# Fitting a helical minibinder to a transporter-associated domain

The surface covered by the binder combines one face of a helix with neighboring loops and a strand, and it offers a mix of hydrophobic, polar and charged groups. It belongs to a transporter associated domain-containing protein from Pontibacter populi, of which the sequence shown may be a single domain.

Target: DEVDEPELVRRDDGSFLVSGSIEVRELNRELRQELIGRDPDNYATLAGFISYTFGKLPATGEKFTHNGYEMEIVDMDGLRIDKVLLKQISQ

Starting binder, 80 residues: QERRSEEDFTEEDLEEMEKEYDRMDKRFKKEYREIQRMVRETGDPDDPAIKARIKPFIRRFNKFWFGEDYYKRLRRAVRQ

Backbone model:
């Protein structure tokens, strides 16, 4: 939780380990595409987008698909999504 | 840093905010458990009435925790 922890890390297999607190604008910029459309009344971060869009507070291990990516919840902080694994769907 | 009136948060101010965070965390957990109970009682998580209850809860939850990270803003202001 201290400073200098990156909010998005590219893994060797091409997936991304992403903090739930990353802002949608920054995530889109890092991926050079509009993965998540802006909806500031309902969410501002990846975690907020997932909970709002899929209508639940998820648990570790749940997977969601959006805009060509699979989003797997890999770490939770209480009810808050802490880390998400993003994989581009190649199938 | 000498005296900057707007950015002079004390340790007492930070402690009070952290206590508020803990209280809200507990309230959100209790409310979500009640919603989960409603889902179990109806047997249908896709029931429109259940979804109508969950949506406003998630909006409040997101605003508090994910709209703009409250602790991150405060910590940046204090440490600058």
């Amino acid at each position: 939780d201290e400073v200098d922890e990156p909010e998005l890390v590219r893994r060797d297999d091409g997936s991304f380990l992403v903090s739930g607190s990353i802002e949608v604008r920054e995530l889109n910029r890092e991926l050079r595409q509009e993965l998540i459309g802006r909806d500031p009344d309902n969410y501002a971060t990846l975690a907020g987008f997932i909970s709002y869009t899929f209508g639940k507070l998820p648990a570790t291990g749940e997977k969601f698909t959006h805009n060509g990516y699979e989003m797997e919840i890999v770490d939770m902080d209480g009810l808050r999504i802490d880390k998400v694994l993003l994989k581009q769907i190649s199938q | 840093q000498e005296r900057r009136s707007e950015e002079d948060f004390t340790e007492e101010d930070l402690e009070e905010m952290e206590k508020e965070y803990d209280r809200m965390d507990k309230r959100f957990k209790k409310e979500y458990r009640e919603i989960q109970r409603m889902v179990r009682e109806t047997g249908d998580p896709d029931d429109p009435a259940i979804k109508a209850r969950i949506k406003p809860f998630i909006r409040r939850f997101n605003k508090f925790w994910f709209g703009e990270d409250y602790y991150k803003r405060l910590r940046r202001a204090v440490r600058q």

Every structure and outcome here is a prediction, with no affinity measurement behind it.

At the start, helix 2 of the binder lies against target L57 and L79, while helix 3 runs across target Y52 and G48 toward R80. All mutations are in the binder. Each trial is compared with the reference, meaning the best design so far, which is initially the starting binder.

## The leucine patch and its rim

Q: In trial 1, what does I54V + F61Y do?

A: It ranks far lower, and no reliable complex is predicted. On helix 3 of the reference, I54 only grazes target G55, whereas F61 rests on target L57, L79 and R80. A tyrosine hydroxyl may be hard to accommodate beside the leucines, though the smaller valine could also matter.

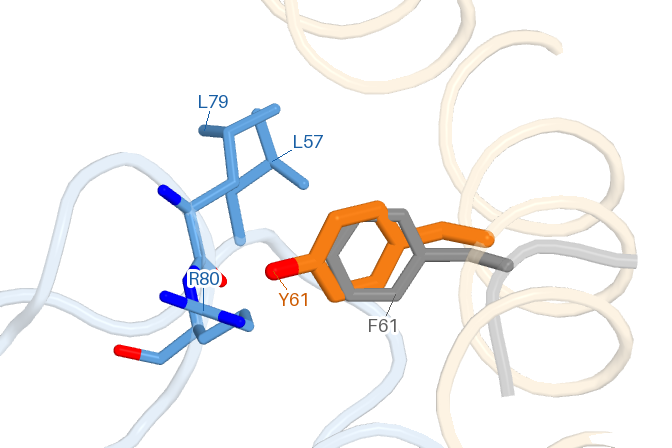
F61Y beside target L57, L79 and R80, with the old side chain gray, the new one orange and target residues blue. Each close-up shows one of several predicted models, with close polar atoms joined by dashes; the text goes by what most predictions agree on, which may be fewer bonds.

Q: How does I54Q + D69N fare in trial 2?

A: The calculation disfavors it. Q54 brushes target G55 and K56, little more than isoleucine does. N69, farther along helix 3, lightly touches target S21 and T45, where aspartate has no lasting partner. Such faint contacts do not explain the decline.

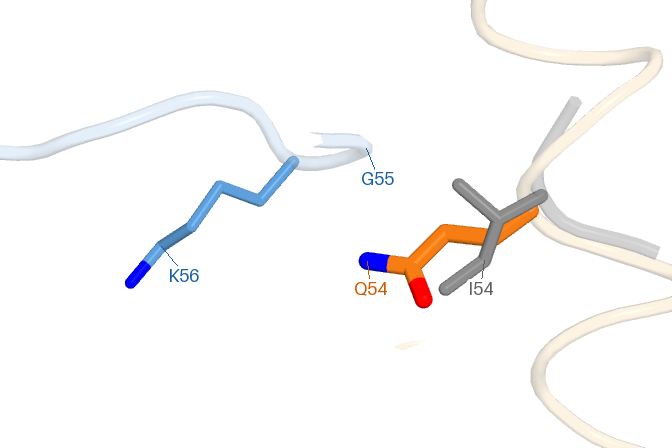
I54Q with target G55 and K56.

Q: What follows from Y32F + K72E in trial 3?

A: The variant is far inferior by the score, and its placement is uncertain. Y32 on helix 2 packs against target L57 and L79 and hydrogen-bonds to the L57 backbone, a bond phenylalanine cannot make. K72 on helix 3 only skims target S21, but reversing its charge may be costly against an acidic target.

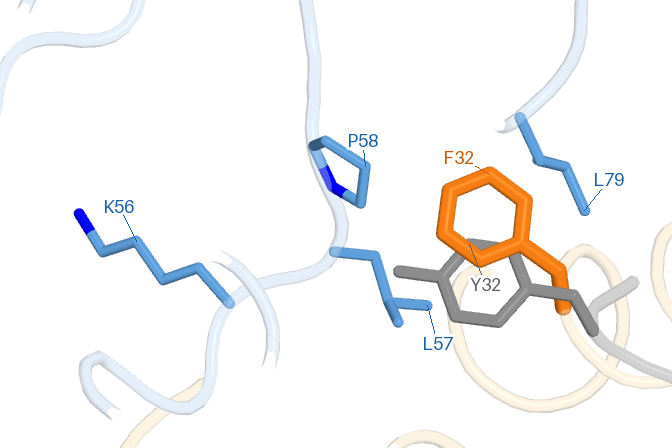
Y32F with target K56, L57, P58 and L79.

Q: Trial 4 tries F57Y + I58L. What happens?

A: It is expected to reduce affinity sharply, with no trustworthy binding arrangement. On helix 3, binder F57 leans on target L57, and I58 nestles among target S51, Y52, G55 and K56. Leucine branches differently and may fit that niche poorly, or the hydroxyl added at 57 may interfere.

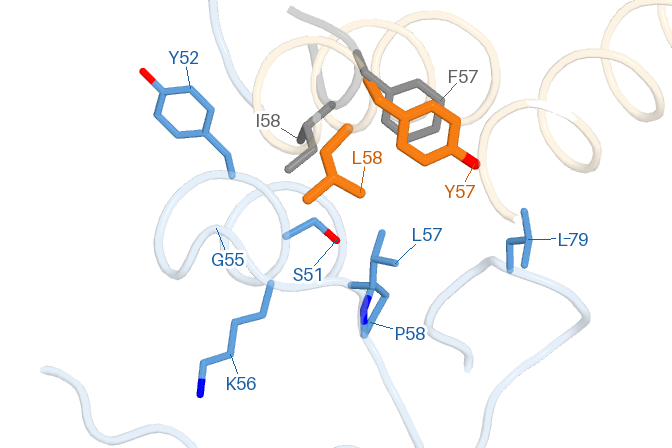
I58L and F57Y with target S51, Y52, G55, K56, L57 and L79.

Q: Where does K29D + I54V stand in trial 5?

A: It ranks much lower and cannot be docked with confidence. K29 on helix 2 lies against target L79, probably using a hydrocarbon stem that short, charged aspartate lacks. However, I54V, at the fringe near target G55, also appears in trial 1 and could contribute to both losses.

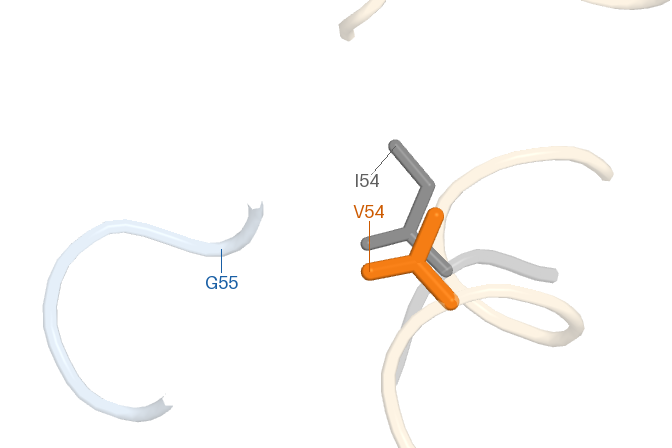
I54V beside target G55.

## The middle of helix 3 and its neighbors

Q: What is the result of F61L + W65Q in trial 6?

A: The calculation favors it, and it becomes the reference. L61 keeps the packing on target L57 and L79 but gives up R80. Like tryptophan, Q65 lies against target R80, and it adds hydrogen bonding to the L79 backbone and a backbone-mediated bond with R80.

Elsewhere, binder N62 gains a hydrogen bond to target S51 and binder D69 a salt bridge to target R80, while binder F57 loosens from target L57. Smaller side chains may let the helix settle into better polar contacts, but neither mutation can be credited alone.

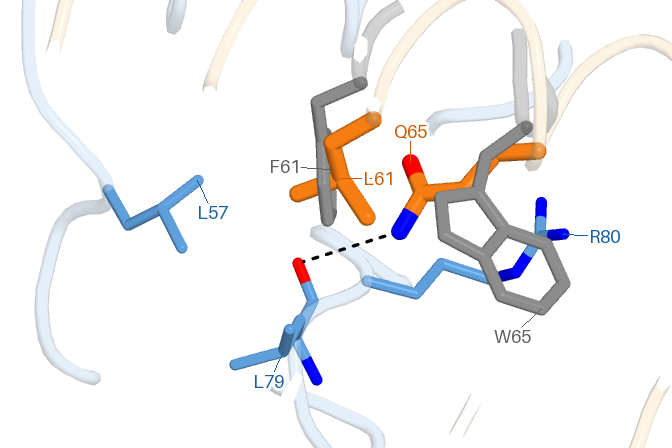
F61L and W65Q with target L57, L79 and R80.

Q: How does N62H + F66E compare in trial 7?

A: It is inferior by the score. H62 preserves asparagine's packing on target G48 and its hydrogen bond to S51. F66 covers target A44 and T45, whereas E66 hardly reaches A44. Losing that nonpolar cover is a plausible cause, although histidine may share the cost.

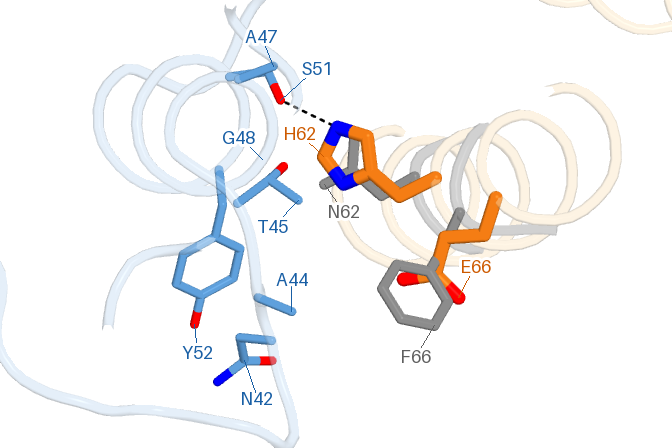
N62H and F66E with target N42, A44, T45, G48 and S51.

Q: What does Y32M + L61W bring in trial 8?

A: A large reduction in affinity is expected, and the model finds no convincing complex. Binder Y32 and L61 both press on target L57 and L79. Methionine removes a ring from this shared patch, while tryptophan may crowd it.

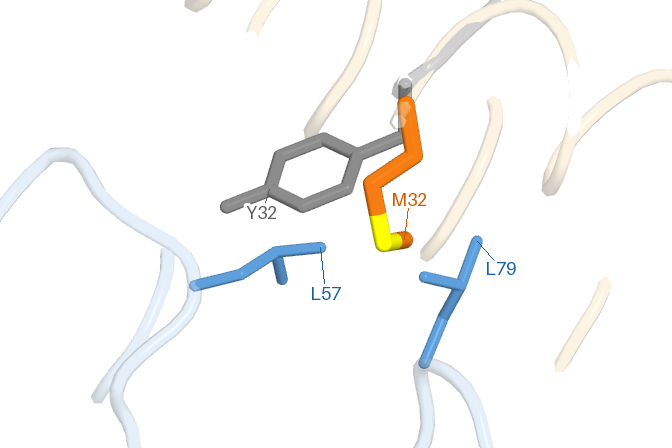
Y32M near target L57 and L79, with the variant laid onto the earlier design's pose.

Q: Trial 9 combines F57A + L61F. With what outcome?

A: It ranks far lower, with no dependable placement. Binder F57 now only skims target L57 and L79, while L61 packs on both. The starting binder docks with F61, so the ring may suit its new surroundings less well, or alanine may remove support that F57 gives the binder's fold.

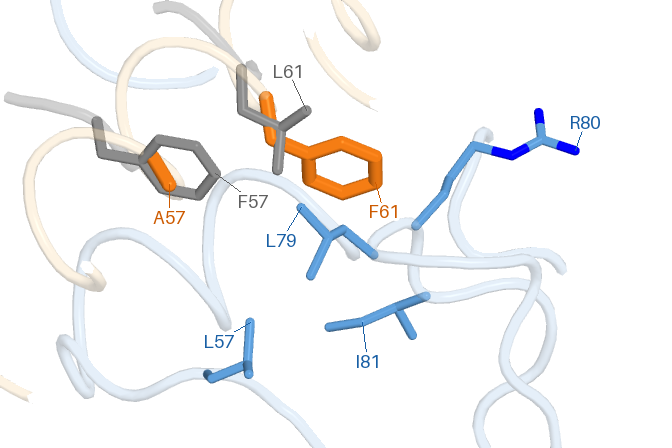
L61F and F57A with target L57, L79, R80 and I81.

Q: How is F57R + F66L judged in trial 10?

A: The calculation disfavors it. R57 loses phenylalanine's light contact with the target leucines, and L66 keeps target A44 but lets go of T45. Binder K29 and L61 also lose their packing on the leucine patch. Binder F28 and I35 engage target L79 and L57 respectively, and binder D46 forms a salt bridge with target K56, but this rearrangement apparently does not compensate.

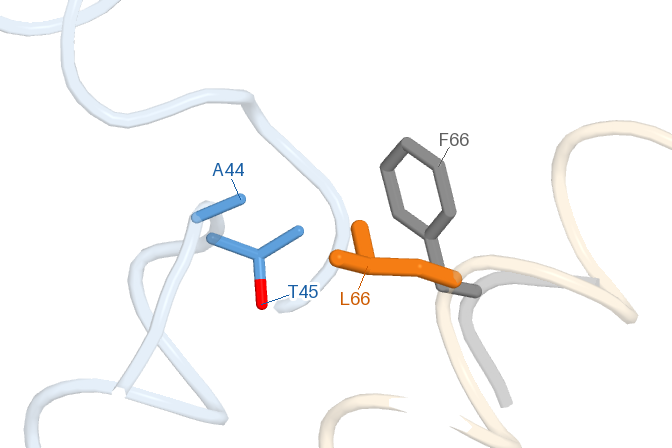
F66L with target A44 and T45.

Q: What comes of N62P + Q65M in trial 11?

A: It is greatly inferior by the score, and its binding position is unresolved. N62 hydrogen-bonds to target S51, and Q65 to the target L79 backbone. Neither new side chain is a good substitute for an amide, and proline probably distorts helix 3 as well.

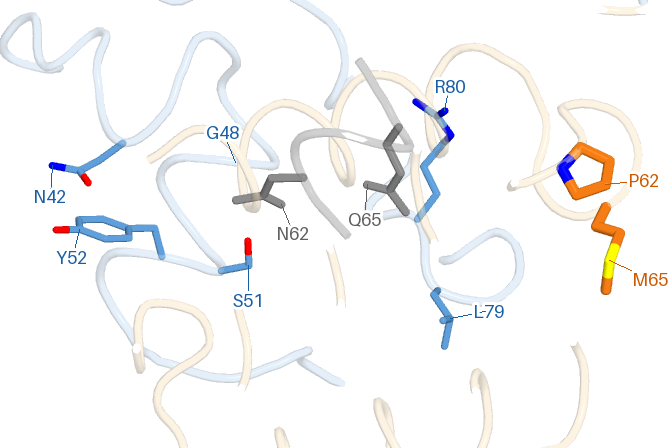
N62P and Q65M near target G48, S51, L79 and R80, with the variant laid onto the earlier design's pose.

Q: And L61D + N62M in trial 12?

A: This pair is expected to reduce affinity greatly, yielding no credible complex. Aspartate would put a charge where L61 meets target L57 and L79, which is usually costly. Methionine would give up the bond from N62 to target S51 and add length beside target G48.

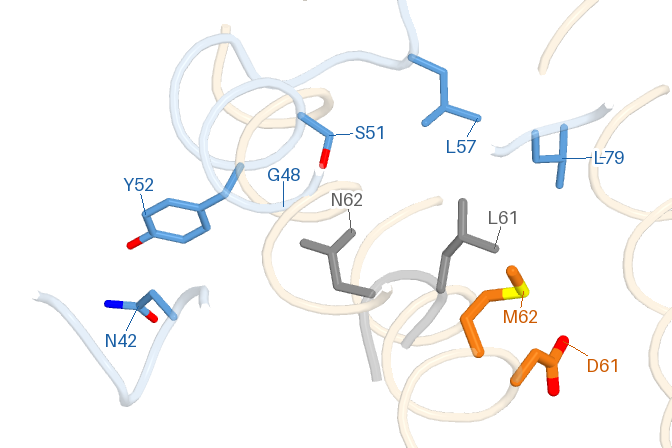
N62M and L61D near target G48, S51, L57 and L79, with the variant laid onto the earlier design's pose.

Q: What effect does Q65W + R75A have in trial 13?

A: The variant ranks much lower. W65 packs on target L79 and R80 but lacks glutamine's hydrogen bonds. Binder N62 also loses its bond to target S51, and easing the like-charge encounter between binder K72 and target R80 evidently does not make up for this. Position 75 has no stable target contact in either form, which points to Q65 as the likelier source of the difference.

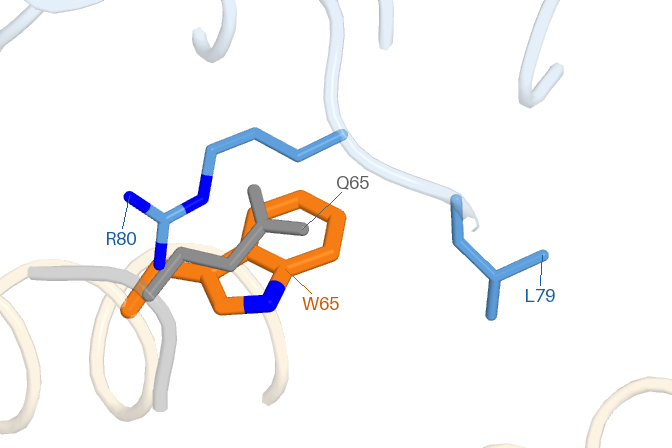
Q65W with target L79 and R80.

Q: How does F57I + L61M perform in trial 14?

A: It is strongly disfavored by the calculation, with no secure docking. In the reference, binder L61 packs on target L57 and L79, and F57 grazes them. Both replacements are hydrophobic, which suggests that this patch depends on shape as well as greasiness.

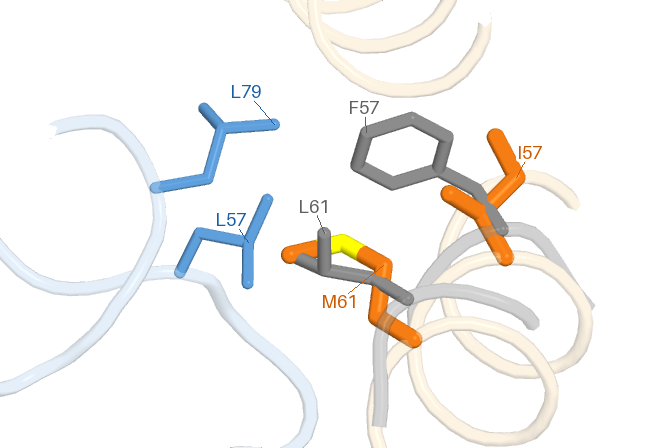
L61M and F57I with target L57 and L79.

## The flanks and the charged edge

Q: What does I54Y + D69L change in trial 15?

A: It ranks about level with the reference, which stays in place. Y54 packs on target K56, which isoleucine only brushes. L69 trades aspartate's salt bridge with target R80 for packing on target S21.

Binder R73 gains salt bridges to target E7 and E23, binder I58 gains target L57 but loses G55, and binder Q65 loses its backbone bond with target R80. The gains and losses seem to cancel.

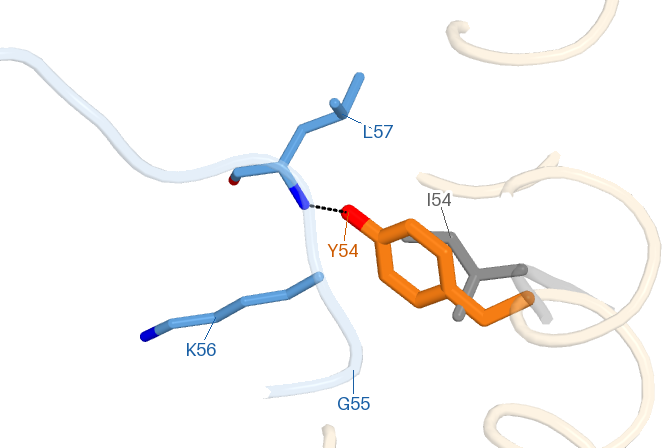
I54Y with target G55, K56 and L57.

Q: Where does F28Y + L61P land in trial 16?

A: It is far inferior by the score, and no firm complex emerges. F28 on helix 2 has only a glancing contact with target L79. Proline is the likelier problem, since it removes leucine's packing on target L57 and L79 and can kink helix 3.

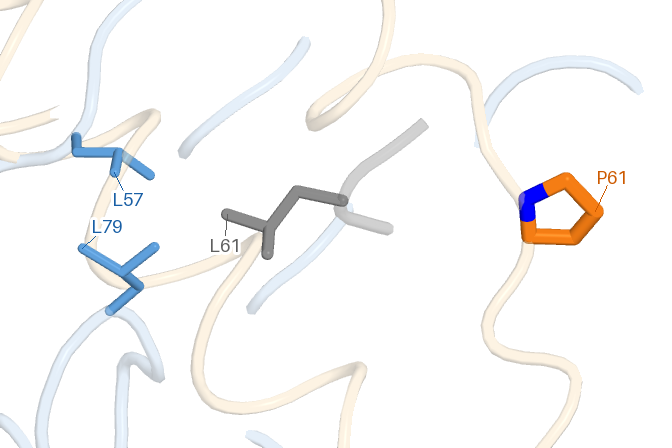
L61P near target L57 and L79, with the variant laid onto the earlier design's pose.

Q: What is predicted for K29Y + N62H in trial 17?

A: It is expected to reduce affinity. Y29 packs on target L79, as lysine does. H62 keeps target G48, adds Y43 and T45, and hydrogen-bonds to the A44 backbone instead of S51. Binder Q65 loses its backbone bond with target R80. Together with trial 7, this suggests that asparagine fits position 62 better, although histidine is never tested alone.

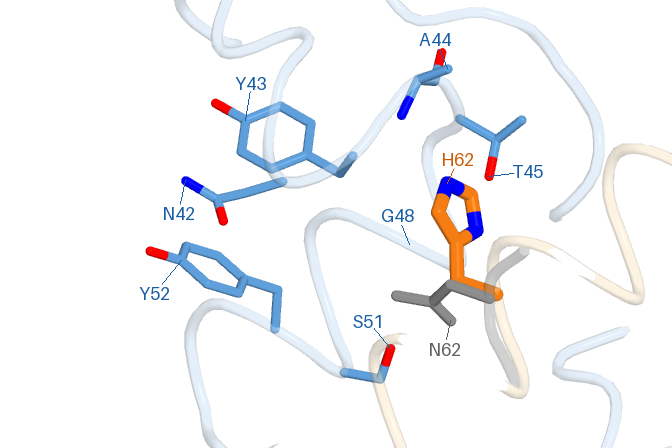
N62H with target Y43, A44, T45, G48 and S51.

Q: How does D69N + K72R turn out in trial 18?

A: It ranks higher and becomes the reference. N69 replaces the salt bridge to target R80 with a hydrogen bond. R72, like lysine, sits near the positive charge of R80, but it also packs against that residue and forms a salt bridge with target D77. Binder R59 gains packing on target Y52.

Arginine's broad, flat charged group plausibly suits this mixed edge. D69N is also part of the lower-ranking trial 2, so its value may depend on its neighbors.

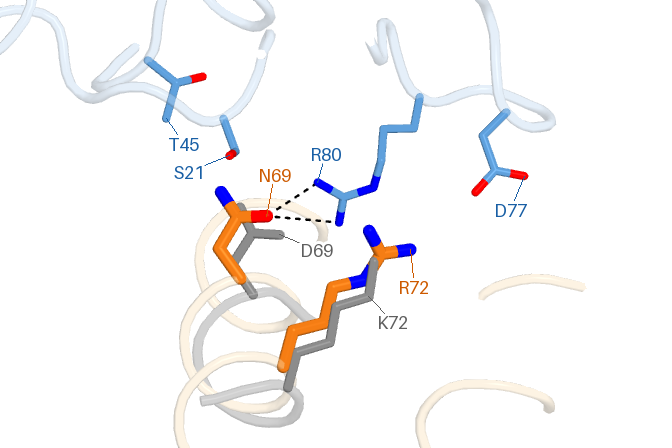
D69N and K72R with target S21, T45, D77 and R80.

## What this target wants

The best design overall carries F61L + W65Q + D69N + K72R. It ranks far higher than the starting binder, and its interface is predicted with confidence.

Final binder: QERRSEEDFTEEDLEEMEKEYDRMDKRFKKEYREIQRMVRETGDPDDPAIKARIKPFIRRLNKFQFGENYYRRLRRAVRQ

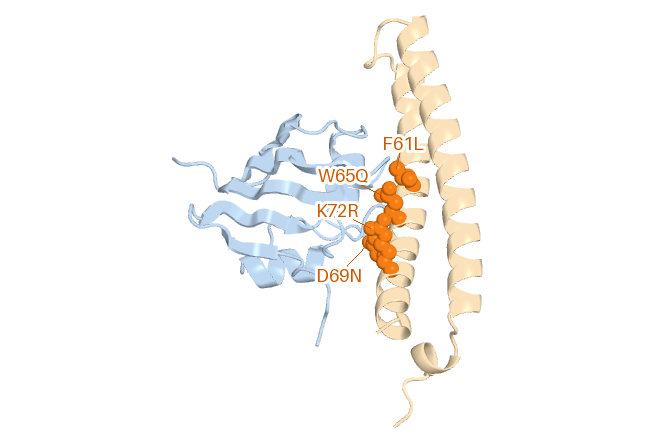
The whole final complex, with the target pale blue, the binder pale orange and side chains that differ from the start as orange spheres.

The predictions favor well-fitted nonpolar cover for target L57 and L79, supplied by leucine at binder position 61, tyrosine at 32 and the stem of K29. Around target Y52, they retain the branched I58 and the long side chains of K55 and R59, the last also hydrogen-bonding to target N42. An aromatic ring at binder position 66 covers target E23, A44 and T45.

The polar contacts favor amides: binder N62 for target S51 and the backbone of N42 and G48, Q65 for the target L79 backbone and R80, and N69 for target R80. Binder E68 adds a salt bridge to target R80, and R72 reaches target D77.

Because mutations come in pairs, the cautions are inferences. The predictions argue against proline within helix 3, charge or extra bulk at binder position 61, tryptophan at 65, and histidine or methionine at 62. They also favor keeping phenylalanine at binder positions 57 and 66, since every variant that replaces either one ranks lower.